# Designing an antibody Fv against RsfS

The target is ribosomal silencing factor RsfS from Actinomycetota.

Target sequence: MKSQWIELALQAINDKLGEETSVVDVGDVIGITDHFVITCGRNTRQVRAIVEEIEDAIKKGTGPSPRRIEGLTDFKWVLMDYGDFVVHVFDLKEHEHYQLDKLWSDAPTEKIV

Starting Fv, numbered sequentially along each chain: VH: QVQLVQSGAEVKKPGASVKVSCKASGYGASRAVIHWVRQAPGQGLEWMGYINPSRGTTKYNEKFKGKATMTSDTSASTAYMELSSLRSDDTAVYYCARVPLRPLLILDYWGQGTTVTVSS VL: DIVMTQSPSTLSASVGDRVTITCKASQSVYPYVAWYQQKPGKAPKLLISDATRLQSGVPSRFSGSGSGTEFTLTISSLQPDDFATYFCQQNLNGRYTFGQGTKLEIK

A model of the two together, with the target as the first chain:
Amino acid sequence: MKSQWIELALQAINDKLGEETSVVDVGDVIGITDHFVITCGRNTRQVRAIVEEIEDAIKKGTGPSPRRIEGLTDFKWVLMDYGDFVVHVFDLKEHEHYQLDKLWSDAPTEKIV
Amino acid sequence: QVQLVQSGAEVKKPGASVKVSCKASGYGASRAVIHWVRQAPGQGLEWMGYINPSRGTTKYNEKFKGKATMTSDTSASTAYMELSSLRSDDTAVYYCARVPLRPLLILDYWGQGTTVTVSS
Amino acid sequence: DIVMTQSPSTLSASVGDRVTITCKASQSVYPYVAWYQQKPGKAPKLLISDATRLQSGVPSRFSGSGSGTEFTLTISSLQPDDFATYFCQQNLNGRYTFGQGTKLEIK
């Protein structure tokens, strides 16, 4: 069952024009979390905008604060750990390099258009 | 910075069991996903599985199902691995290691290793 | 399971040499390869993550490269501290397999 906060995150990503967005069900694969939400900004400014909008949208929806955020020094790959799901916001180059959705080729994946 | 400190060396007879501990310290230690890796004498590394104490999840390499049992004590920031029905070919160094959330799925900090020797 | 095959199994070299260790995966795993150094009696130490990313504190004489199924670890000018055993590792789909190791010995 997807967390209700993922829907708010996806709306925030859409509002800030995030690209290559997917939700990967990793709960049975790695044990770290239940879902990854993966998206891409064209540049580090857009990555920052997406991250800030996700946090704001979930907070306004009375959801939790992230337990931890990583990658705020350069905004090339930002990780937002919400416990039951983890949000990954990449710039273009890091997204192409890691291909994080491919890492889980055996996991159920919902691509968001 | 994370530190992983393991329990000391063990000498056991065939048929016994052994429980190895791995205590994590440092920022985020109580939430660390702990992997176990073994290395038989003069041989390479074998991934055994992991435990995530904060989610209560485990995953085992199929080779070690029924041999290894991974547990944890979150209040002590300690992961455990128990080996049952020990045989001489269970003689190895057993490492714990951490996987970060970023970059994913690399073993970036390792415990010092625990030597388990099984001899009659 | 994805098999990681290292070559050579043993490599003899002198201080100052450039050495290359190769790891071949049984299927495409790029970029999900790491390289580790292990000295006798010590835990493995991470050198390279994600095929090419040098870990903090690792000397710049170490580098990684690769694509698809073939990956290399290069040491550009061997130092005495570099004589050790080296392992590659893949982690696709959260399943870890290691190469069998390459022992780098002083010539």
């Amino acid at each position: 069952m997807k967390s209700q906060w993922i829907e708010l995150a996806l709306q925030a990503i859409n509002d800030k024009l995030g690209e290559e967005t997917s939700v990967v069900d990793v709960g049975d694969v790695i044990g770290i979390t239940d879902h990854f939400v993966i998206t891409c900004g064209r540049n580090t400014r857009q990555v920052r905008a997406i991250v800030e909008e996700i946090e704001d949208a979930i907070k306004k929806g009375t959801g939790p604060s992230p337990r931890r955020i990583e990658g705020l020094t350069d905004f090339k790959w930002v990780l937002m750990d919400y416990g039951d799901f983890v949000v990954h916001v990449f710039d273009l180059k890091e997204h192409e390099h890691y291909q994080l959705d491919k890492l889980w080729s055996d996991a159920p994946t919902e691509k968001i258009v | 910075q994370v530190q992983l400190v393991q329990s000391g060396a063990e000498v056991k007879k065939p048929g016994a069991s052994v429980k190895v501990s791995c205590k994590a310290s440092g920022y985020g230690a109580s939430r660390a996903v702990i992997h176990w890796v073994r290395q038989a004498p003069g041989q390479g590394l074998e991934w055994m599985g992991y435990i995530n104490p904060s989610r209560g999840t485990t995953k085992y390499n199929e080779k070690f199902k029924g041999k290894a049992t991974m547990t944890s004590d979150t209040s002590a920031s300690t992961a455990y691995m128990e080996l049952s029905s020990l045989r001489s070919d269970d003689t190895a160094v057993y490492y714990c290691a951490r996987v970060p959330l970023r970059p994913l799925l690399i073993l970036d900090y390792w415990g010092q290793g625990t030597t388990v020797t099984v001899s009659s | 399971d994805i098999v990681m095959t290292q070559s050579p199994s043993t490599l003899s070299a002198s201080v100052g040499d450039r050495v290359t260790i190769t790891c071949k995966a049984s299927q495409s795993v790029y970029p999900y390869v790491a390289w580790y150094q292990q000295k006798p009696g010590k835990a493995p130490k991470l050198l390279i993550s994600d095929a090419t990313r040098l870990q903090s504190g690792v000397p710049s004489r170490f580098s990684g490269s690769g694509s698809g199924t073939e990956f290399t670890l290069t040491i550009s000018s061997l130092q005495p501290d570099d004589f050790a055993t080296y392992f590659c590792q893949q982690n696709l789909n959260g399943r870890y397999t290691f190469g069998q190791g390459t022992k780098l010995e002083i010539k």

All structures and binding effects here are computed, not measured.

## Mutant 1

Would swapping R to K at VH 31, V to P at VH 33 and Y to W at VL 32 strengthen the grip?

Result: No, predicted binding stays roughly level. VH K31 loses a salt bridge to target D81 but escapes the like charge of target R67, effects that may cancel. VH 33 shifts from target I32 to G31, while VL W32 keeps target Y98 and L103.

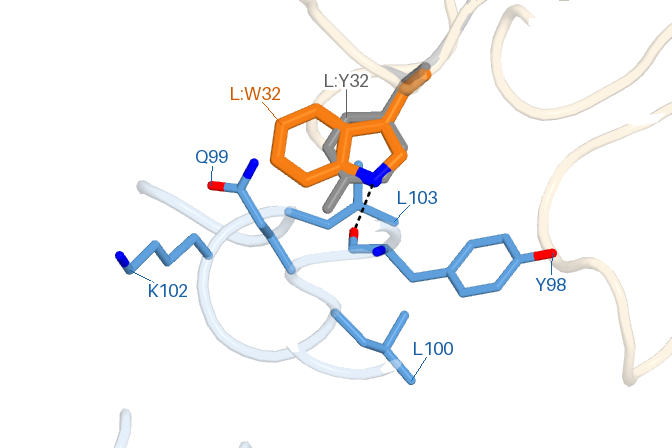
Y to W at VL 32 (old side chain gray, new orange), with target Y98 and L103 (blue). Throughout, dashed lines are the polar contacts of just the one model drawn; the text follows the consensus of the predictions, so the two can differ.

## Mutant 2

How do T to Y at VH 57, R to Y at VL 53 and G to V at VL 94 alter recognition?

Result: Predicted recognition worsens sharply. No reliable binding arrangement emerges. Removing VL R53's salt bridge to target E94 may contribute, as may crowding by larger side chains.

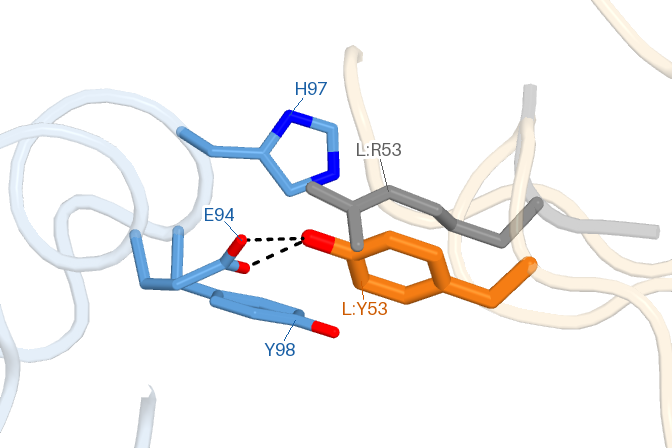
R to Y at VL 53, with target E94, H97 and Y98.

## Mutant 3

Judge R to K at VH 31, V to I at VH 99 and I to T at VH 106: does binding drop?

Result: No, predicted binding climbs. VH 31 leaves target R67 and D81 for I32. VH 99, formerly grazing target I32, rests against I30, and VH V33 gains a backbone hydrogen bond there. VH 106 has no steady contact either way. Better hydrophobic fit may explain the gain; all three swaps carry forward.

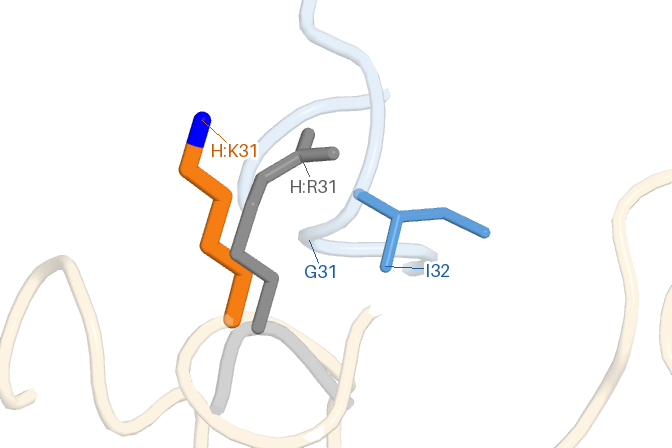
R to K at VH 31, with target G31 and I32.

## Mutant 4

In which direction do R to Y at VH 55 and L to M at VH 105 push binding?

Result: Downward, in the prediction. VH 55 loses salt bridges to target D25, D28 and D34, the likelier cause, since VH 105 still meets target L103 and W104.

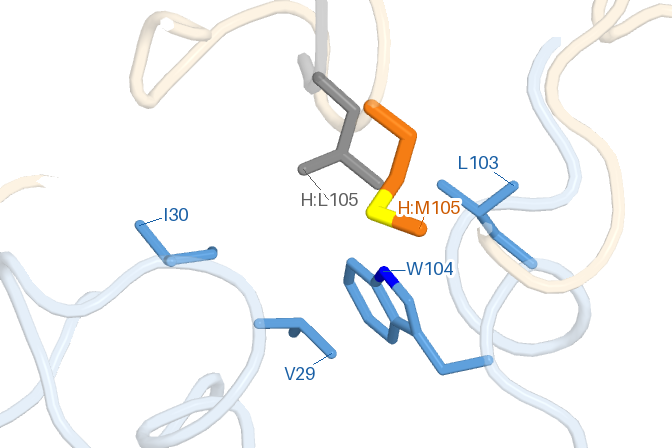
L to M at VH 105, with target L103 and W104.

## Mutant 5

Would V to M at VH 33, N to K at VH 52 and L to M at VH 104 strengthen the grip?

Result: No, the predicted grip weakens greatly, without a dependable model of the complex. Previously, VH V33 and N52 fit closely against target G27, V29 and I30, where longer side chains may lack room.

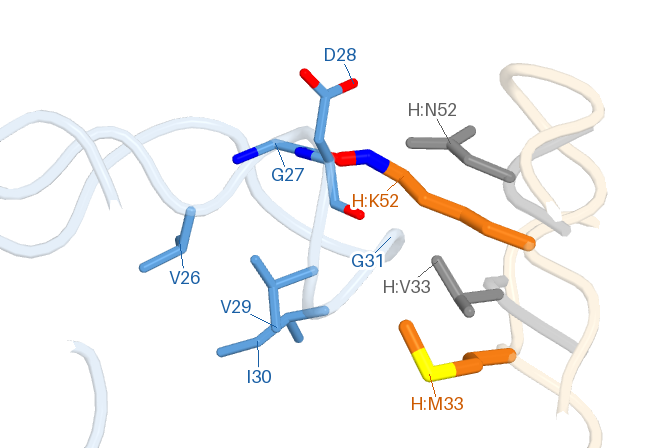
N to K at VH 52 and V to M at VH 33, with target G27, V29 and I30.

## Mutant 6

How do L to I at VH 104 and Y to W at VL 32 alter recognition?

Result: Predicted recognition improves. VH I104 keeps target F36, W77 and L103 and adds L100 and W104. The larger ring of VL W32 also reaches target L100. Together they seem to fill this hydrophobic patch better, and both carry forward.

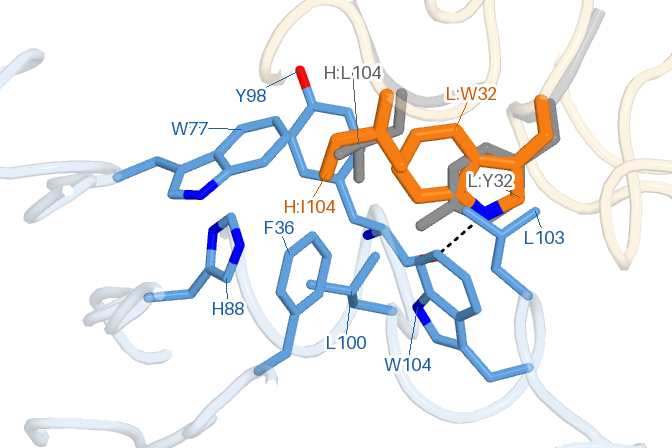
L to I at VH 104 and Y to W at VL 32, with target F36, Y98 and L100.

## Mutant 7

Judge K to D at VH 31 and R to Y at VH 102: does binding drop?

Result: Yes, predicted binding drops. VH D31 trades target I32 for a salt bridge with R67, and the binder shifts. That apparently cannot offset VH 102 losing its salt bridge to target E70 and its packing against W77 and L79.

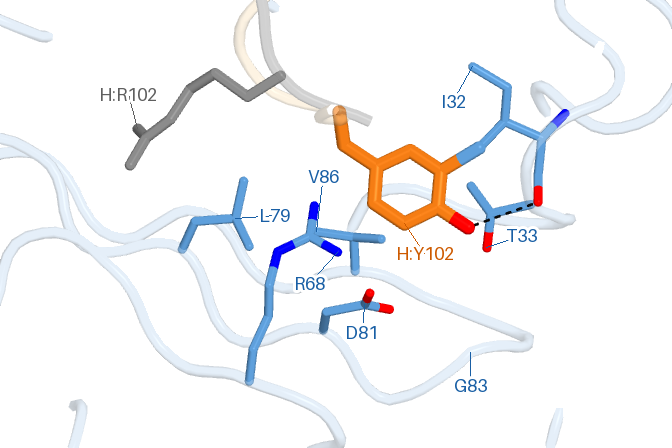
R to Y at VH 102, with target R68 and L79.

## Mutant 8

In which direction do R to G at VH 98, L to H at VH 101 and L to K at VL 92 push binding?

Result: Steeply downward, by prediction, with the binder's placement uncertain. VH L101 previously nestles among target I32, T33, D81 and V86, and VL L92 against target L103. Polar replacements may suit these spots poorly.

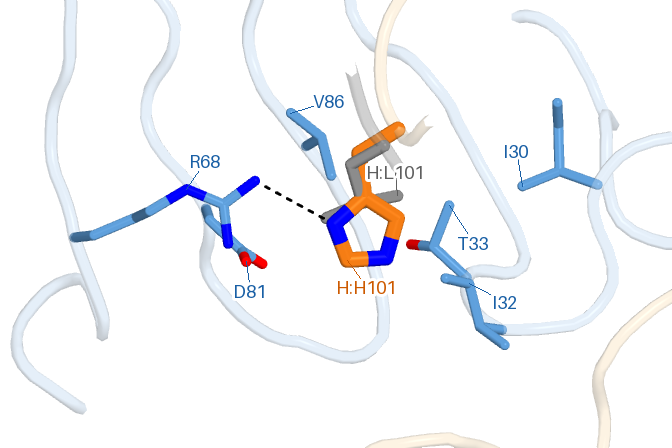
L to H at VH 101, with target I32 and V86.

## Mutant 9

Would I to L at VH 104 and N to R at VL 91 strengthen the grip?

Result: No, predicted binding roughly matches the best design so far, which remains mutant 6. VH 104 loses target L100 and W104, perhaps offset by new hydrogen bonds from VH Y27 and R102. VL 91 only brushes target L103 either way.

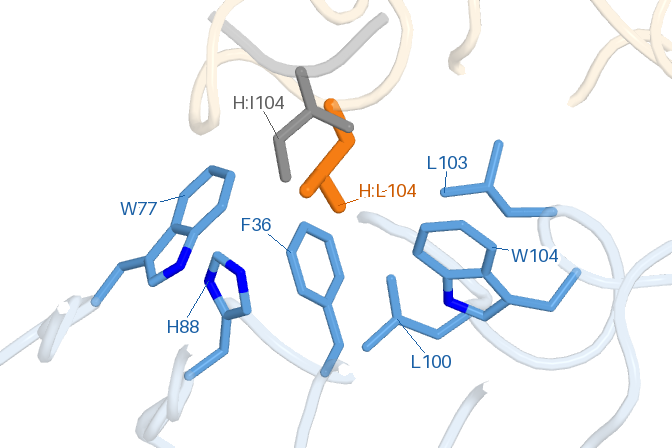
I to L at VH 104, with target F36 and W77.

## Mutant 10

How do I to V at VH 99, R to H at VH 102 and I to L at VH 104 alter recognition?

Result: Predicted recognition worsens. Shorter and mostly neutral, VH H102 loses the salt bridge to target E70. VH V99 loosens from target I30, and VH L104 retains only target F36 and L100. Each loss could contribute.

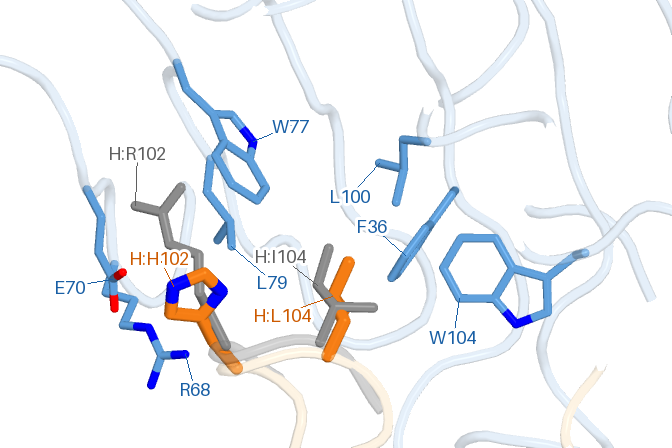
I to L at VH 104 and R to H at VH 102, with target F36, E70 and W77.

## Mutant 11

Judge Y to K at VH 50 and S to Y at VH 54: does binding drop?

Result: Yes, computed binding drops. VH 50 loses its ring's contact with target V29, a plausible cause, and lysine merely skims target D28. VH 54 stays without a lasting contact.

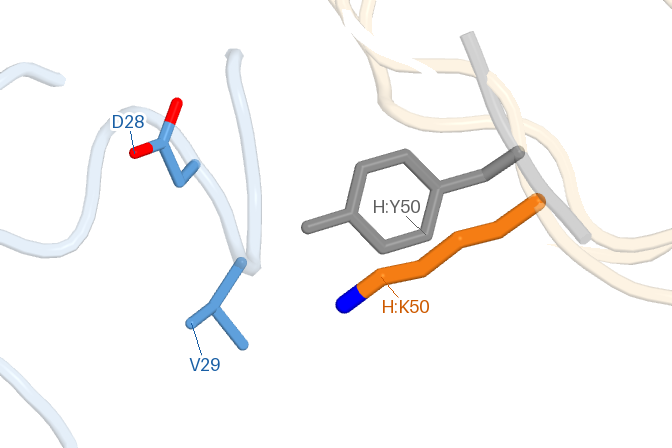
Y to K at VH 50, with target D28 and V29.

## Mutant 12

In which direction do V to P at VH 33, I to V at VH 99 and L to Q at VL 92 push binding?

Result: Downward, as modelled. VH P33 leaves target V29 and I30 for G31, VH V99 releases target I30, and VL Q92 scarcely reaches target L103. Thinner hydrophobic contact probably explains the decline.

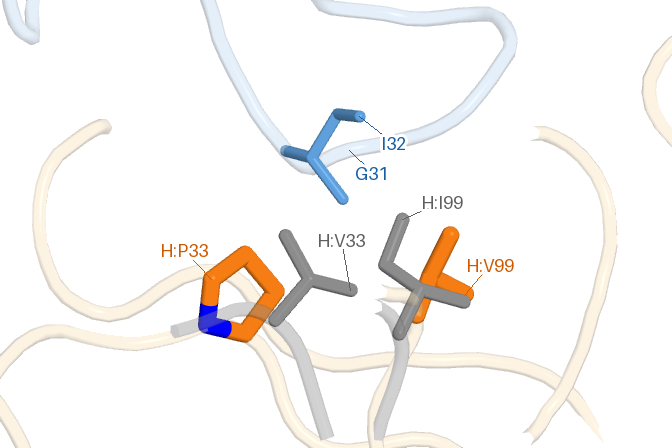
V to P at VH 33 and I to V at VH 99, with target G31 and I32.

## Mutant 13

Would L to H at VH 101, P to A at VL 31 and N to V at VL 93 strengthen the grip?

Result: No, the predicted grip weakens. VH 101 gains a backbone hydrogen bond to target R68 but loses T33, D81 and V86. VL A31 loses target H97, and nonpolar VL V93 forfeits hydrogen bonds to target S105. No swap is isolated as the cause.

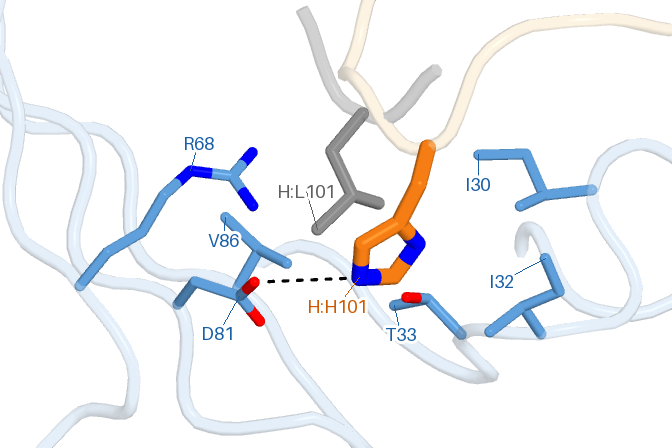
L to H at VH 101, with target I32 and R68.

## Mutant 14

How do R to L at VH 55 and N to Q at VL 93 alter recognition?

Result: Predicted recognition worsens greatly. Uncharged VH L55 cannot pair with the target's aspartates. The longer VL Q93 still bonds to target S105 but loses the backbone of L103 and S105, suggesting that length matters there.

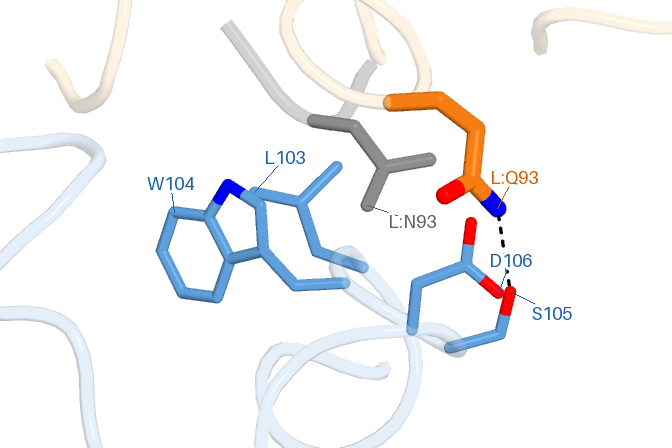
N to Q at VL 93, with target L103 and S105.

## Mutant 15

Judge K to F at VH 31, I to F at VH 104 and D to Y at VL 50: does binding drop?

Result: Yes, predicted binding drops steeply. VL Y50 adds hydrogen bonds to the target backbone, but VH F31 leaves target I32 for R67, and VH F104 loses target F36, L103 and W104. The binder shifts, perhaps to accommodate the rings.

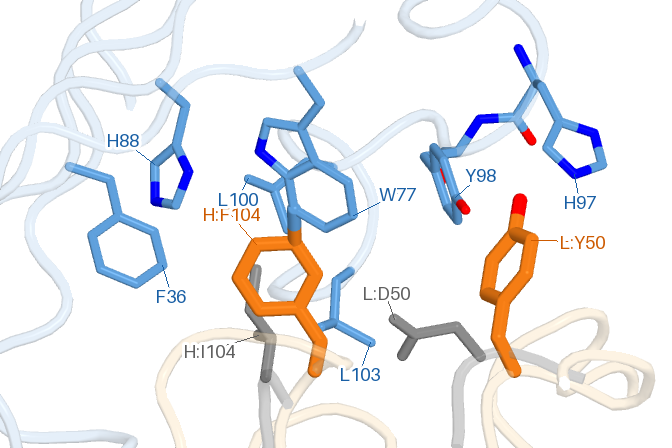
I to F at VH 104 and D to Y at VL 50, with target W77, H97 and Y98.

## Mutant 16

In which direction do R to L at VH 55, I to L at VH 99 and W to Y at VL 32 push binding?

Result: Far downward, in the prediction. VH 55 exchanges its salt bridges for contact with target T33, probably a costly trade. VH 99 moves from target I30 to I32, and VL 32 loses target L100.

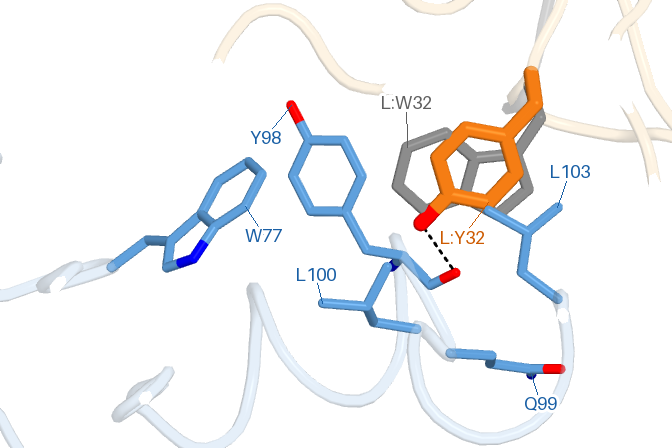
W to Y at VL 32, with target Y98 and L100.

## Mutant 17

Would I to L at VH 104 and G to L at VL 94 strengthen the grip?

Result: Yes, predicted binding strengthens, and both swaps are kept. VL L94 lays a hydrophobic side chain against target V29, which glycine hardly reaches, while VH 104 loses target L100. Given mutant 9, VL L94 seems the likelier source of the gain, though it is never tested alone.

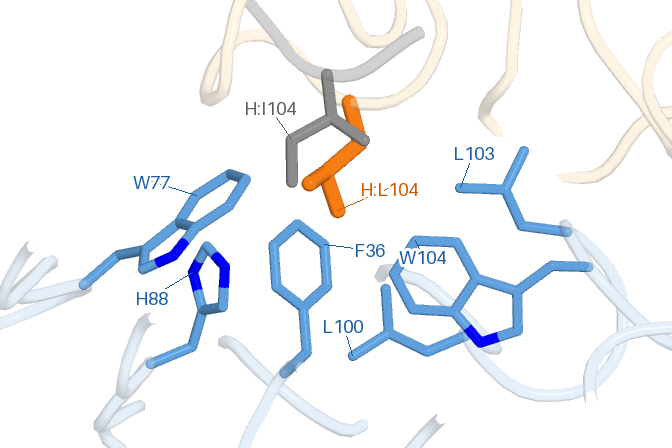
I to L at VH 104, with target F36, W77 and W104.

## The final design

Mutant 17 is the overall best, predicted to bind far better than the start. It differs by VH K31, I99 and T106 and VL W32 and L94.

Final sequence: VH: QVQLVQSGAEVKKPGASVKVSCKASGYGASKAVIHWVRQAPGQGLEWMGYINPSRGTTKYNEKFKGKATMTSDTSASTAYMELSSLRSDDTAVYYCARIPLRPLLTLDYWGQGTTVTVSS VL: DIVMTQSPSTLSASVGDRVTITCKASQSVYPWVAWYQQKPGKAPKLLISDATRLQSGVPSRFSGSGSGTEFTLTISSLQPDDFATYFCQQNLNLRYTFGQGTKLEIK

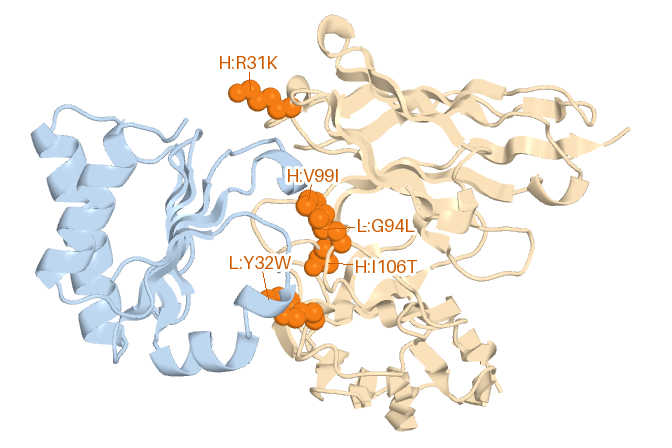
The final complex, with the target pale blue, the binder pale orange and changed side chains as orange spheres.

## What RsfS wants from a binder

Because swaps always come in groups, single-position preferences are inferences.

The predictions favor covering two hydrophobic patches. Target V29, I30 and I32 take aliphatic side chains: VH V33, I99 and L101 and VL L94. The patch around target F36, W77, Y98, L103 and W104 takes leucine or isoleucine at VH 104, leucine at VH 105 and an aromatic ring at VL 32.

Around these patches, they favor arginines facing acids: VH R55 at target D28 and D34, VH R102 at target E70, and VL R53 at target E94. The short, polar VL N93 suits the target backbone at L103 and S105.

The predictions argue against replacing those arginines, putting histidine at VH 101 or lysine at VH 50, or adding several bulky side chains at once, even when new contacts appear.